Interviewer: The target is a response regulator from Methanoregula: MEDSMISALVVDPDPAMGSYISDICEKTGSFKVHTAESGEAALVWLFTNDVDVIVSGSRMPEMTGVELLRSLREQNLQIPFIFFTEEDSSALKNEAYINDAYGFITRRGTEKKPFLDLMRLMYWAAGYNDRMD

The starting design is an 86-residue minibinder: SVEEVEEIIKKMAKKFKIVIEIIKEIRKGKADKEVSREILEEILKEVEEAIKEVEEIAKEVDDKKIKRKLGWAKVLKWIIKKALKR

In silico complex, binder last:
Amino acid sequence: MEDSMISALVVDPDPAMGSYISDICEKTGSFKVHTAESGEAALVWLFTNDVDVIVSGSRMPEMTGVELLRSLREQNLQIPFIFFTEEDSSALKNEAYINDAYGFITRRGTEKKPFLDLMRLMYWAAGYNDRMD
Amino acid sequence: SVEEVEEIIKKMAKKFKIVIEIIKEIRKGKADKEVSREILEEILKEVEEAIKEVEEIAKEVDDKKIKRKLGWAKVLKWIIKKALKR
């Protein structure tokens, strides 16, 4: 039963946003979500837990999303990493690309389309490569 | 042995989780700075001892997975040190 679910780590400094993403993802029946409120908390979780996909904000107090991504890649962890952020800058997108981010989604408040796009991208990033038929 | 390292890693993970909760409470303004510092210093000592123990095992086992976990633990140790500077 559980082996068909996508394990996701959602990193956002706003606990309400993390909970919201977790709730809509889990309502699909396809995702098992852990939330972390910082890059440091995400690293601690990943120290002993495997996930299929990481969704992260870009601006966080102690460790930015790019710094988190770089830390993972420096440890040779190739987990698909998706930025989900209101920040919309070419510099950030370029840094994400350089560090092998899987995707980048710009959200505007709580408009629903970006959240639907996020879940689609999470599904493809996590399930397609690791779920060979 | 690799099993000894895995047990030490689990213990460190528990301490790191406590650190994250302390940092969270400090950010919310709910934590006493001096009490928080004392707890973080105690955890830092425990983590440093655990890292030393893993380093001794790594000399004997020469396992790439152990070395990677050791590097990861050292990164997380620096998170504690960063928190103590505040």
């Amino acid at each position: 039963m559980e082996d068909s679910m996508i394990s996701a780590l959602v990193v956002d400094p706003d606990p309400a946003m993390g909970s919201y993403i977790s709730d809509i993802c889990e309502k699909t029946g396809s995702f098992k979500v852990h939330t972390a409120e910082s890059g440091e908390a995400a690293l601690v979780w990943l120290f002993t837990n495997d996930v299929d996909v990481i969704v992260s904000g870009s601006r966080m107090p102690e460790m930015t999303g790019v710094e988190l991504l770089r830390s993972l890649r420096e440890q040779n962890l190739q987990i698909p990493f998706i930025f989900f952020t209101e920040e919309d800058s070419s510099a950030l997108k370029n840094e994400a690309y350089i560090n092998d981010a899987y995707g980048f989604i710009t959200r505007r408040g709580t408009e629903k389309k970006p959240f639907l796009d996020l879940m689609r991208l999470m599904y493809w990033a996590a399930g397609y490569n690791d779920r060979m038929d | 042995s690799v099993e000894e390292v895995e047990e030490i890693i689990k213990k460190m993970a528990k301490k790191f989780k406590i650190v994250i909760e302390i940092i969270k409470e400090i950010r919310k303004g709910k934590a006493d700075k001096e009490v928080s510092r004392e707890i973080l210093e105690e955890i830092l000592k425990e983590v440093e001892e655990a890292i030393k123990e893993v380093e001794e095992i790594a000399k004997e086992v020469d396992d790439k997975k152990i070395k990677r976990k050791l590097g990861w633990a050292k990164v997380l140790k620096w998170i504690i040190k960063k928190a103590l500077k505040r």

Where do they meet?

Designer: Binder helices 1 and 3 cover a hydrophobic patch formed by target Leu43, Val44, Leu46, Phe47 and Leu77, bordered by acidic Glu40, Asp50 and Glu62. Every structure and outcome here is a computed prediction, with nothing measured at the bench. Each mutant is compared with its parent, the best design so far.

Interviewer: Could F16L/A73L weaken the interaction?

Designer: Yes, it is predicted to. Binder Phe16 and Ala73 both rest against target Phe47, and the mutant cannot be placed reliably. Leucine may crowd position 73, though neither swap is isolated.

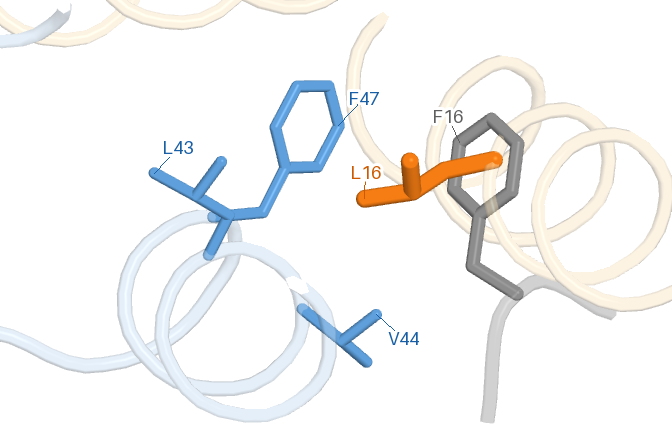
F16L beside target Leu43, Val44 and Phe47, with the old side chain gray, the new orange and target residues blue. Only one of the repeated predictions is pictured each time, with dashes for its possible hydrogen bonds; only those that persist from model to model count as bonds in the text.

Interviewer: Assess whether I20W/R27N/K69M damages binding.

Designer: It does; predicted binding suffers badly. In the parent, these positions touch target Val44, pair with Glu62 and hydrogen-bond to the Phe47 backbone, respectively. The mutant's placement is uncertain, but losing positive charges near an acidic rim plausibly hurts.

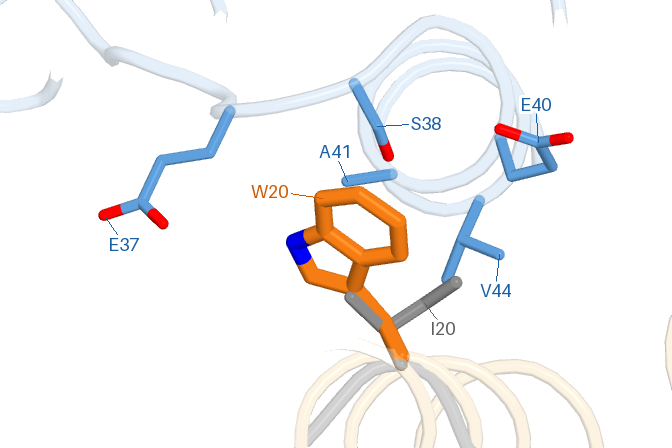
I20W, overlaid on the parent's pose, near target Glu40, Ala41 and Val44.

Interviewer: How would I20F/K69R/W72Y change the interaction?

Designer: It is expected to strengthen it, making this the parent. Binder Arg69 keeps the backbone hydrogen bond and also lies against target Phe47. Binder Tyr72 retains much of tryptophan's hydrophobic seat, while Phe20 touches target Glu40. Binder Lys65 gains a salt bridge to target Asp50. The credit cannot be divided.

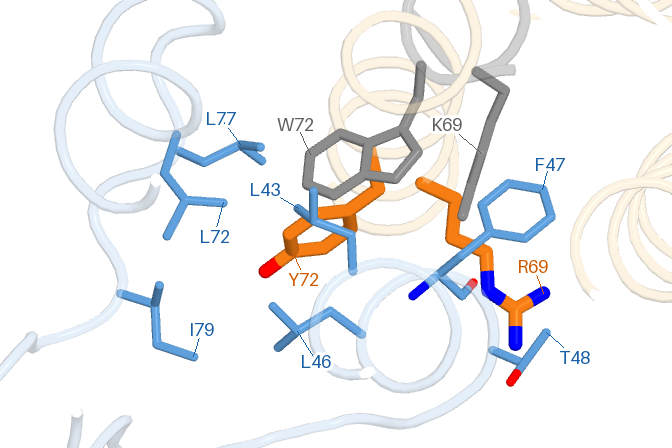
W72Y/K69R near target Leu46, Phe47, Leu72 and Leu77.

Interviewer: Is A73V/R86N predicted to strengthen or weaken binding?

Designer: To weaken it. Binder Ala73 nestles against target Phe47, whereas valine only grazes it, and binder Arg69 loses its packing there. Position 86 has no lasting contact either way. A branched side chain may fit poorly so near the ring.

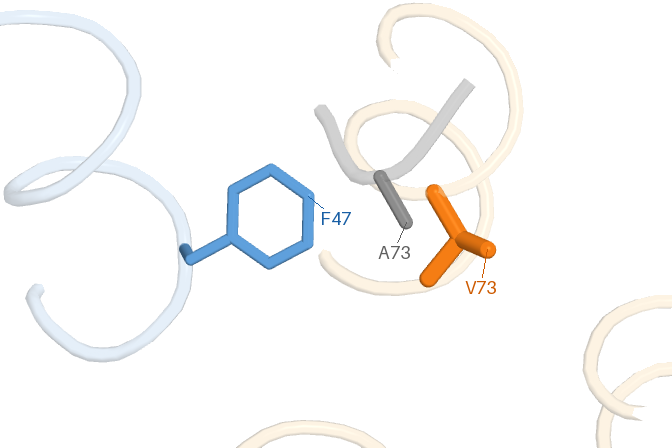
A73V beside target Phe47.

Interviewer: Can R68Y/Y72L out-bind the parent?

Designer: No, it falls short in the prediction. Binder position 68 trades its salt bridge with target Asp50 for contact with target Ile79. The new leucine misses target Leu72, and binder Leu76 leaves the patch, suggesting an aromatic ring fills position 72 better.

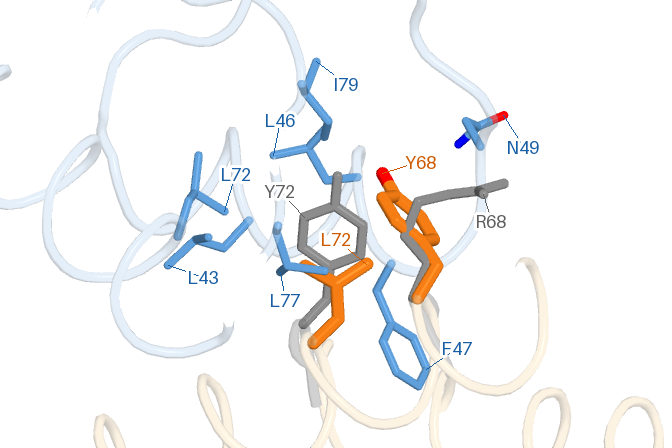
Y72L/R68Y near target Phe47, Leu72, Leu77 and Ile79.

Interviewer: I'm deciding whether to order F16W/F20A/I79L. Does it bind better or worse?

Designer: Worse; modelled binding drops. Binder Trp16 gains target Leu43 and Val44, but Ala20 gives up target Glu40, which binder Leu79 still touches. The added contacts may not repay losing the ring at 20.

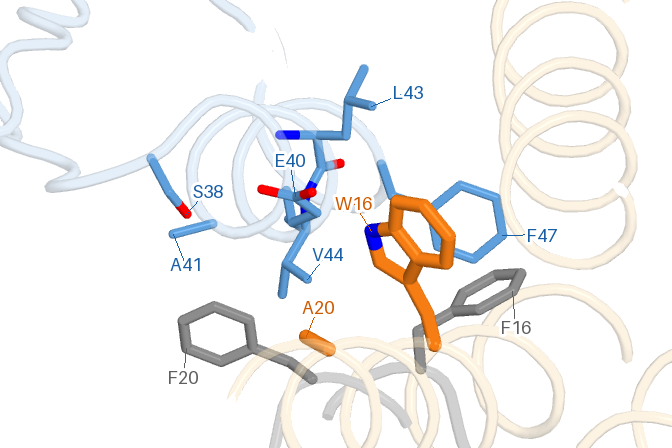
F16W/F20A near target Glu40, Leu43, Val44 and Phe47.

Interviewer: Could I9M/L76M weaken the interaction?

Designer: Unlikely; it is predicted to strengthen it, and both swaps carry forward. Binder Met9 stays on target Phe47, while Met76 keeps only target Leu43. Elsewhere, binder Lys82 pairs with target Glu67. Flexible methionines may settle more easily, but the contacts don't clearly explain the gain.

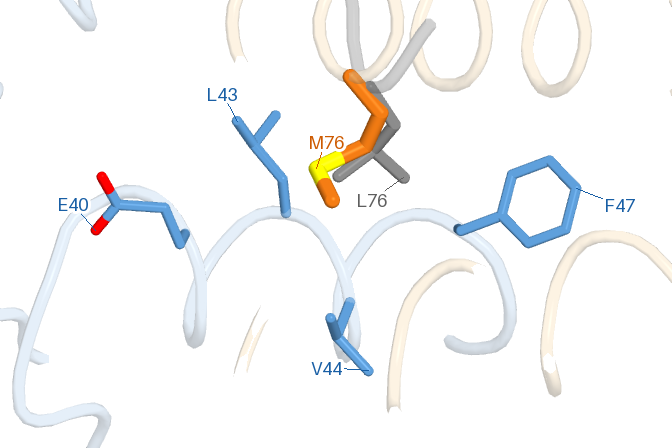
L76M near target Leu43, Val44 and Phe47.

Interviewer: Assess whether F16L/K82R damages binding.

Designer: It doesn't; computed binding improves, giving a new parent. The binder shifts, and its Leu16 spans target Leu43, Val44 and Phe47, where phenylalanine reached only Phe47. Binder Arg82 loses the bridge to target Glu67. F16L's earlier setback may therefore reflect A73L or the different surroundings.

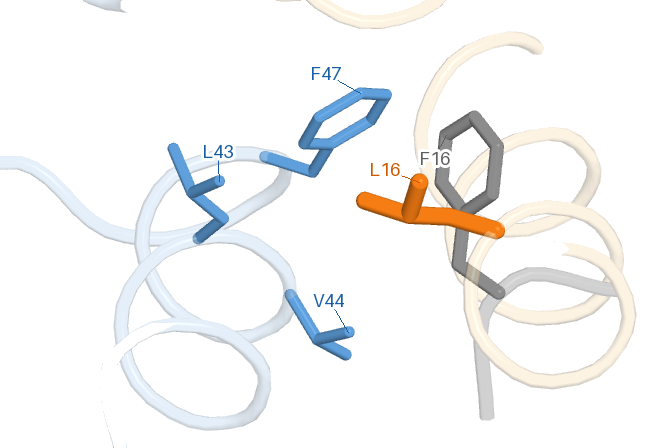
F16L against target Leu43, Val44 and Phe47.

Interviewer: How would A13G/F20W/R69I/Y72W change the interaction?

Designer: It would weaken it greatly, by prediction. Binder Ile69 loses arginine's hold on target Phe47, Thr48 and Asp50, and binder Gly13 scarcely reaches that phenylalanine. Both tryptophans find contacts in a shifted pose. Isoleucine offers neither charge nor a side-chain hydrogen bond, a plausible contributor.

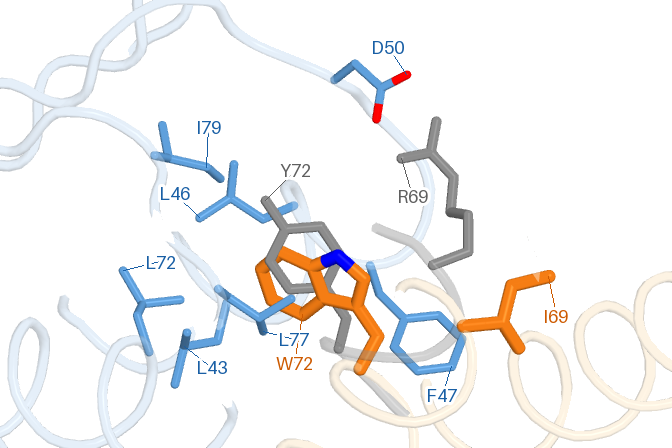
Y72W/R69I near target Phe47, Asp50 and Leu77.

Interviewer: Is E46Q/G71A predicted to strengthen or weaken binding?

Designer: Neither; predicted binding stays about the same, so the parent stands. Binder position 46, on helix 2, has no stable contact. The methyl group at 71 meets target Leu77 without evident benefit.

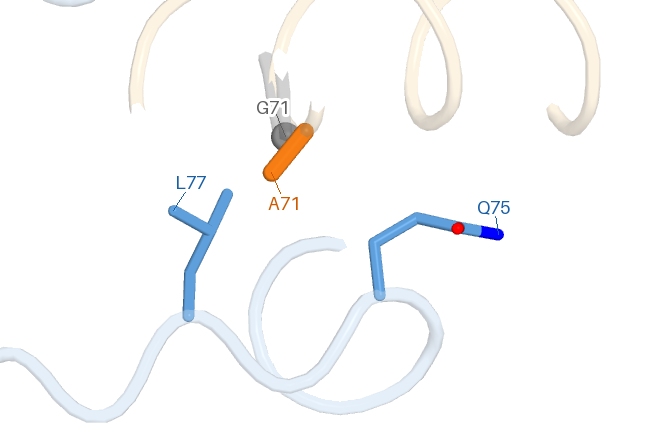
G71A beside target Gln75 and Leu77.

Interviewer: Can L16I/M76Y out-bind the parent?

Designer: No, it is predicted to fall far short, with no trustworthy placement. Binder Leu16 and Met76 both touch target Phe47. Branching near the backbone at 16, or a rigid ring at 76, may disrupt that fit.

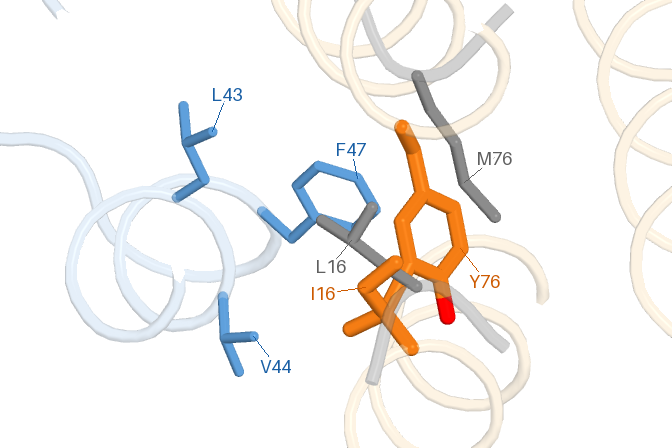
M76Y/L16I near target Leu43, Val44 and Phe47.

Interviewer: If I order F20Y/R27A/K65L, should I expect better or worse binding?

Designer: Expect much worse. Binder Ala27 and Leu65 give up salt bridges to target Glu62 and Asp50, and binder Tyr20 loses target Met63. This suggests that charge pairing around the patch matters, although tyrosine could share the blame.

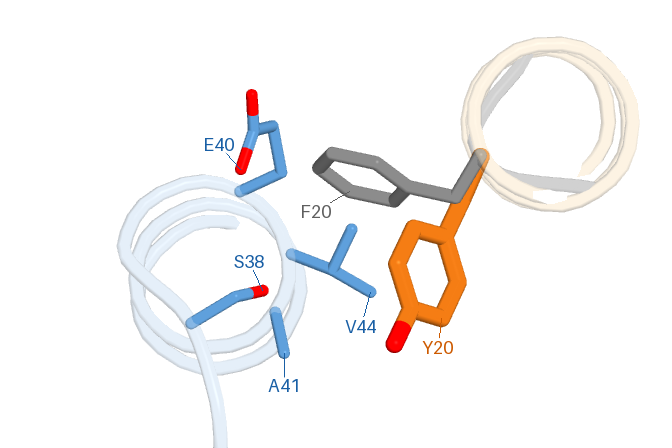
F20Y, with the parent overlaid on the new pose, near target Glu40, Ala41 and Val44.

Interviewer: Could K24S/D62K/D63N/W78S weaken the interaction?

Designer: Unlikely; modelled binding strengthens, and this becomes the parent. Binder Ser24 hydrogen-bonds to target Glu62, which lysine only brushed. Binder Ser78 sheds tryptophan's packing against target Ser71 and Glu74. The binder's loop positions 62 and 63 make no lasting contact, but removing their negative charges may suit this acidic surface.

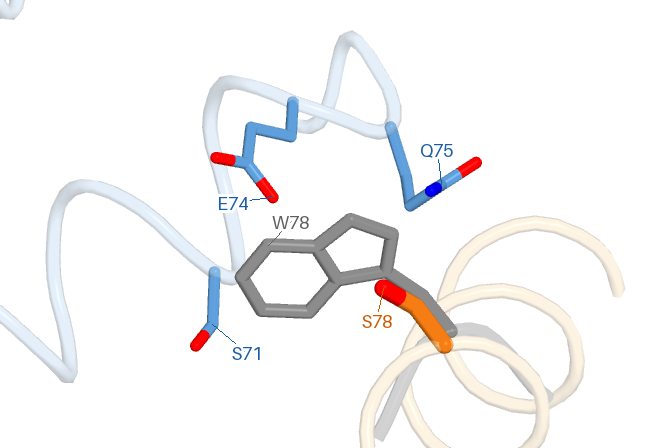
W78S near target Ser71, Glu74 and Gln75.

Interviewer: Assess whether K64P/I66V damages binding.

Designer: It doesn't; predicted binding is stable, and the parent stays. Binder Pro64 loses lysine's contact with target Asp133, which seems dispensable. Position 66 holds no target residue before or after.

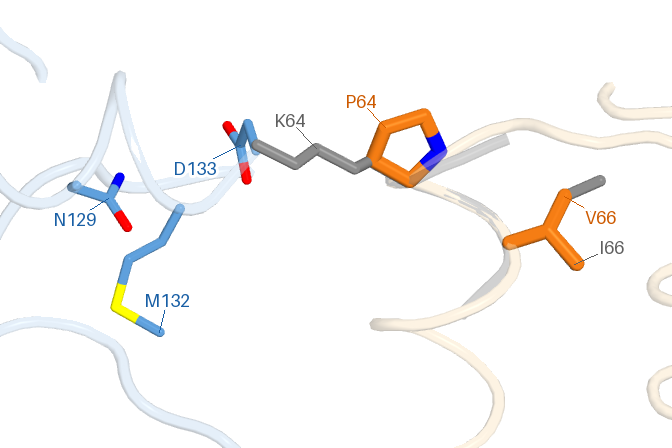
K64P/I66V near target Asn129, Met132 and Asp133.

Interviewer: How would K17A/V47A change the interaction?

Designer: Hardly at all in the prediction, so neither swap is kept. Binder Ala17 only skims target Val44, where lysine packed, perhaps tolerably because binder Leu16 and Phe20 also cover it. Binder position 47 stays off the interface.

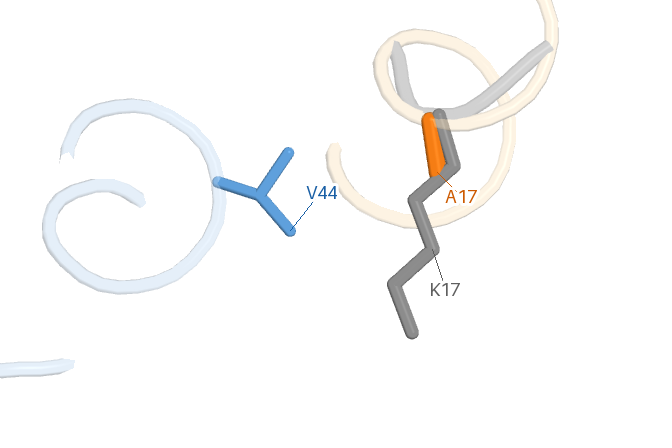
K17A beside target Val44.

Interviewer: Is S36A/E49K predicted to strengthen or weaken binding?

Designer: Neither; computed binding is similar, and the parent remains. Both positions lie on binder helix 2, and neither engages the target with its old or new side chain.

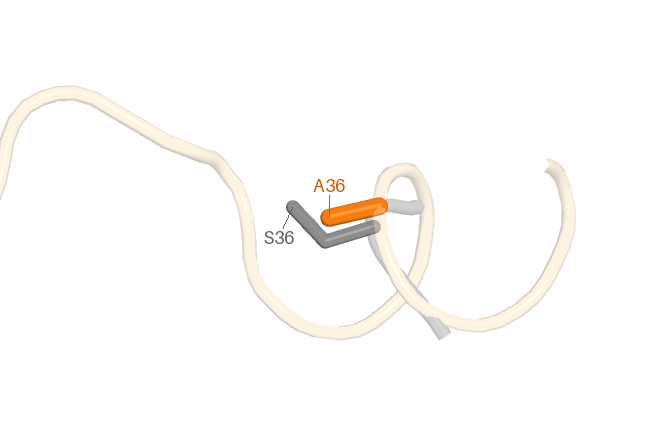
S36A, with no target residue near enough to draw.

Interviewer: Can M9F/L16M/R68N/S78G out-bind the parent?

Designer: No, its predicted binding is far weaker. Binder Phe9 keeps target Phe47, but binder Met16 loses target Leu43 and Val44. The shorter binder Asn68 drops hydrogen bonds to target Asn129 and the Val51 backbone. Glycine may also loosen helix 3, so several causes are possible.

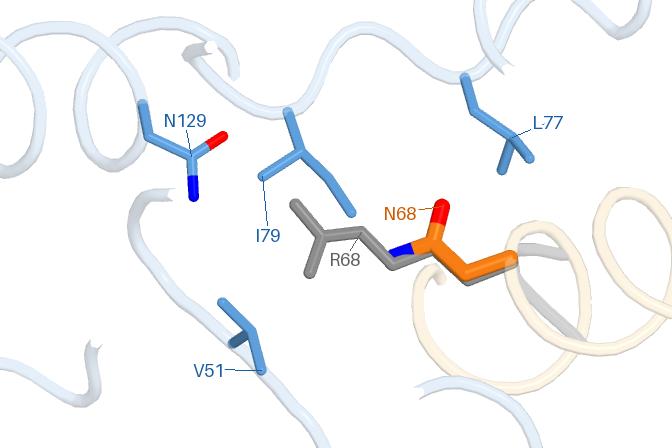
R68N near target Val51, Leu77 and Asn129.

Interviewer: I'm considering ordering K64H/S78K. Is it better or worse than the parent?

Designer: Much worse; predicted binding drops sharply. Binder Lys78 gains a salt bridge to target Glu74, but binder His64 leaves target Asp133, and binder Leu16 loses target Leu43 and Val44. New charge pairs at the edge may come at the expense of central packing.

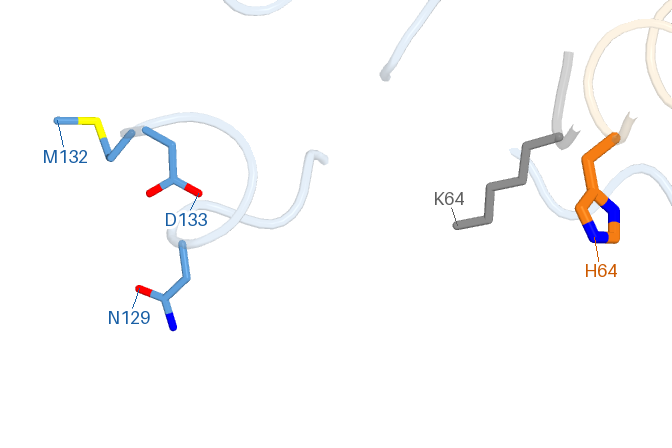
K64H near target Asn129, Met132 and Asp133.

Interviewer: Which design comes out best overall?

Designer: The one carrying I9M/F16L/I20F/K24S/D62K/D63N/K69R/W72Y/L76M/W78S/K82R. It is predicted to bind far better than the start, with a confidently modelled interface.

Its sequence is: SVEEVEEIMKKMAKKLKIVFEIISEIRKGKADKEVSREILEEILKEVEEAIKEVEEIAKEVKNKKIKRRLGYAKVMKSIIKRALKR

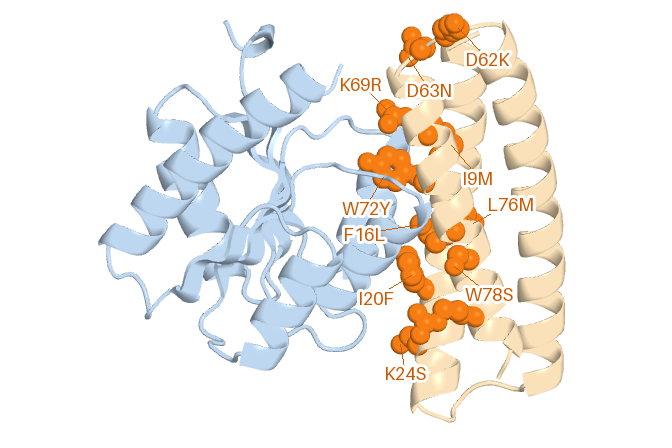
The final complex, with the target pale blue, the binder pale orange and side chains that differ from the start as orange spheres.

Interviewer: What does this target want from a binder?

Designer: The predictions favor enclosing target Phe47 with methionines at binder positions 9, 12 and 76, a small alanine at 13 and leucine at 16. Binder Phe20 and Tyr72 extend aromatic cover over the neighbouring hydrophobic surface.

Around that, they favor long, positive side chains and hydrogen-bond donors: binder Arg27 and Ser24 for target Glu62, binder Lys65 and Arg69 for target Asp50, and binder Arg68 for target Val51 and Asn129.

They disfavor stripping those charges, enlarging binder Ala73, placing a ring at 76, or trading central packing for edge contacts, while the helix 2 swaps appear to matter little. Since every mutant combines swaps, each preference for a single position remains an inference.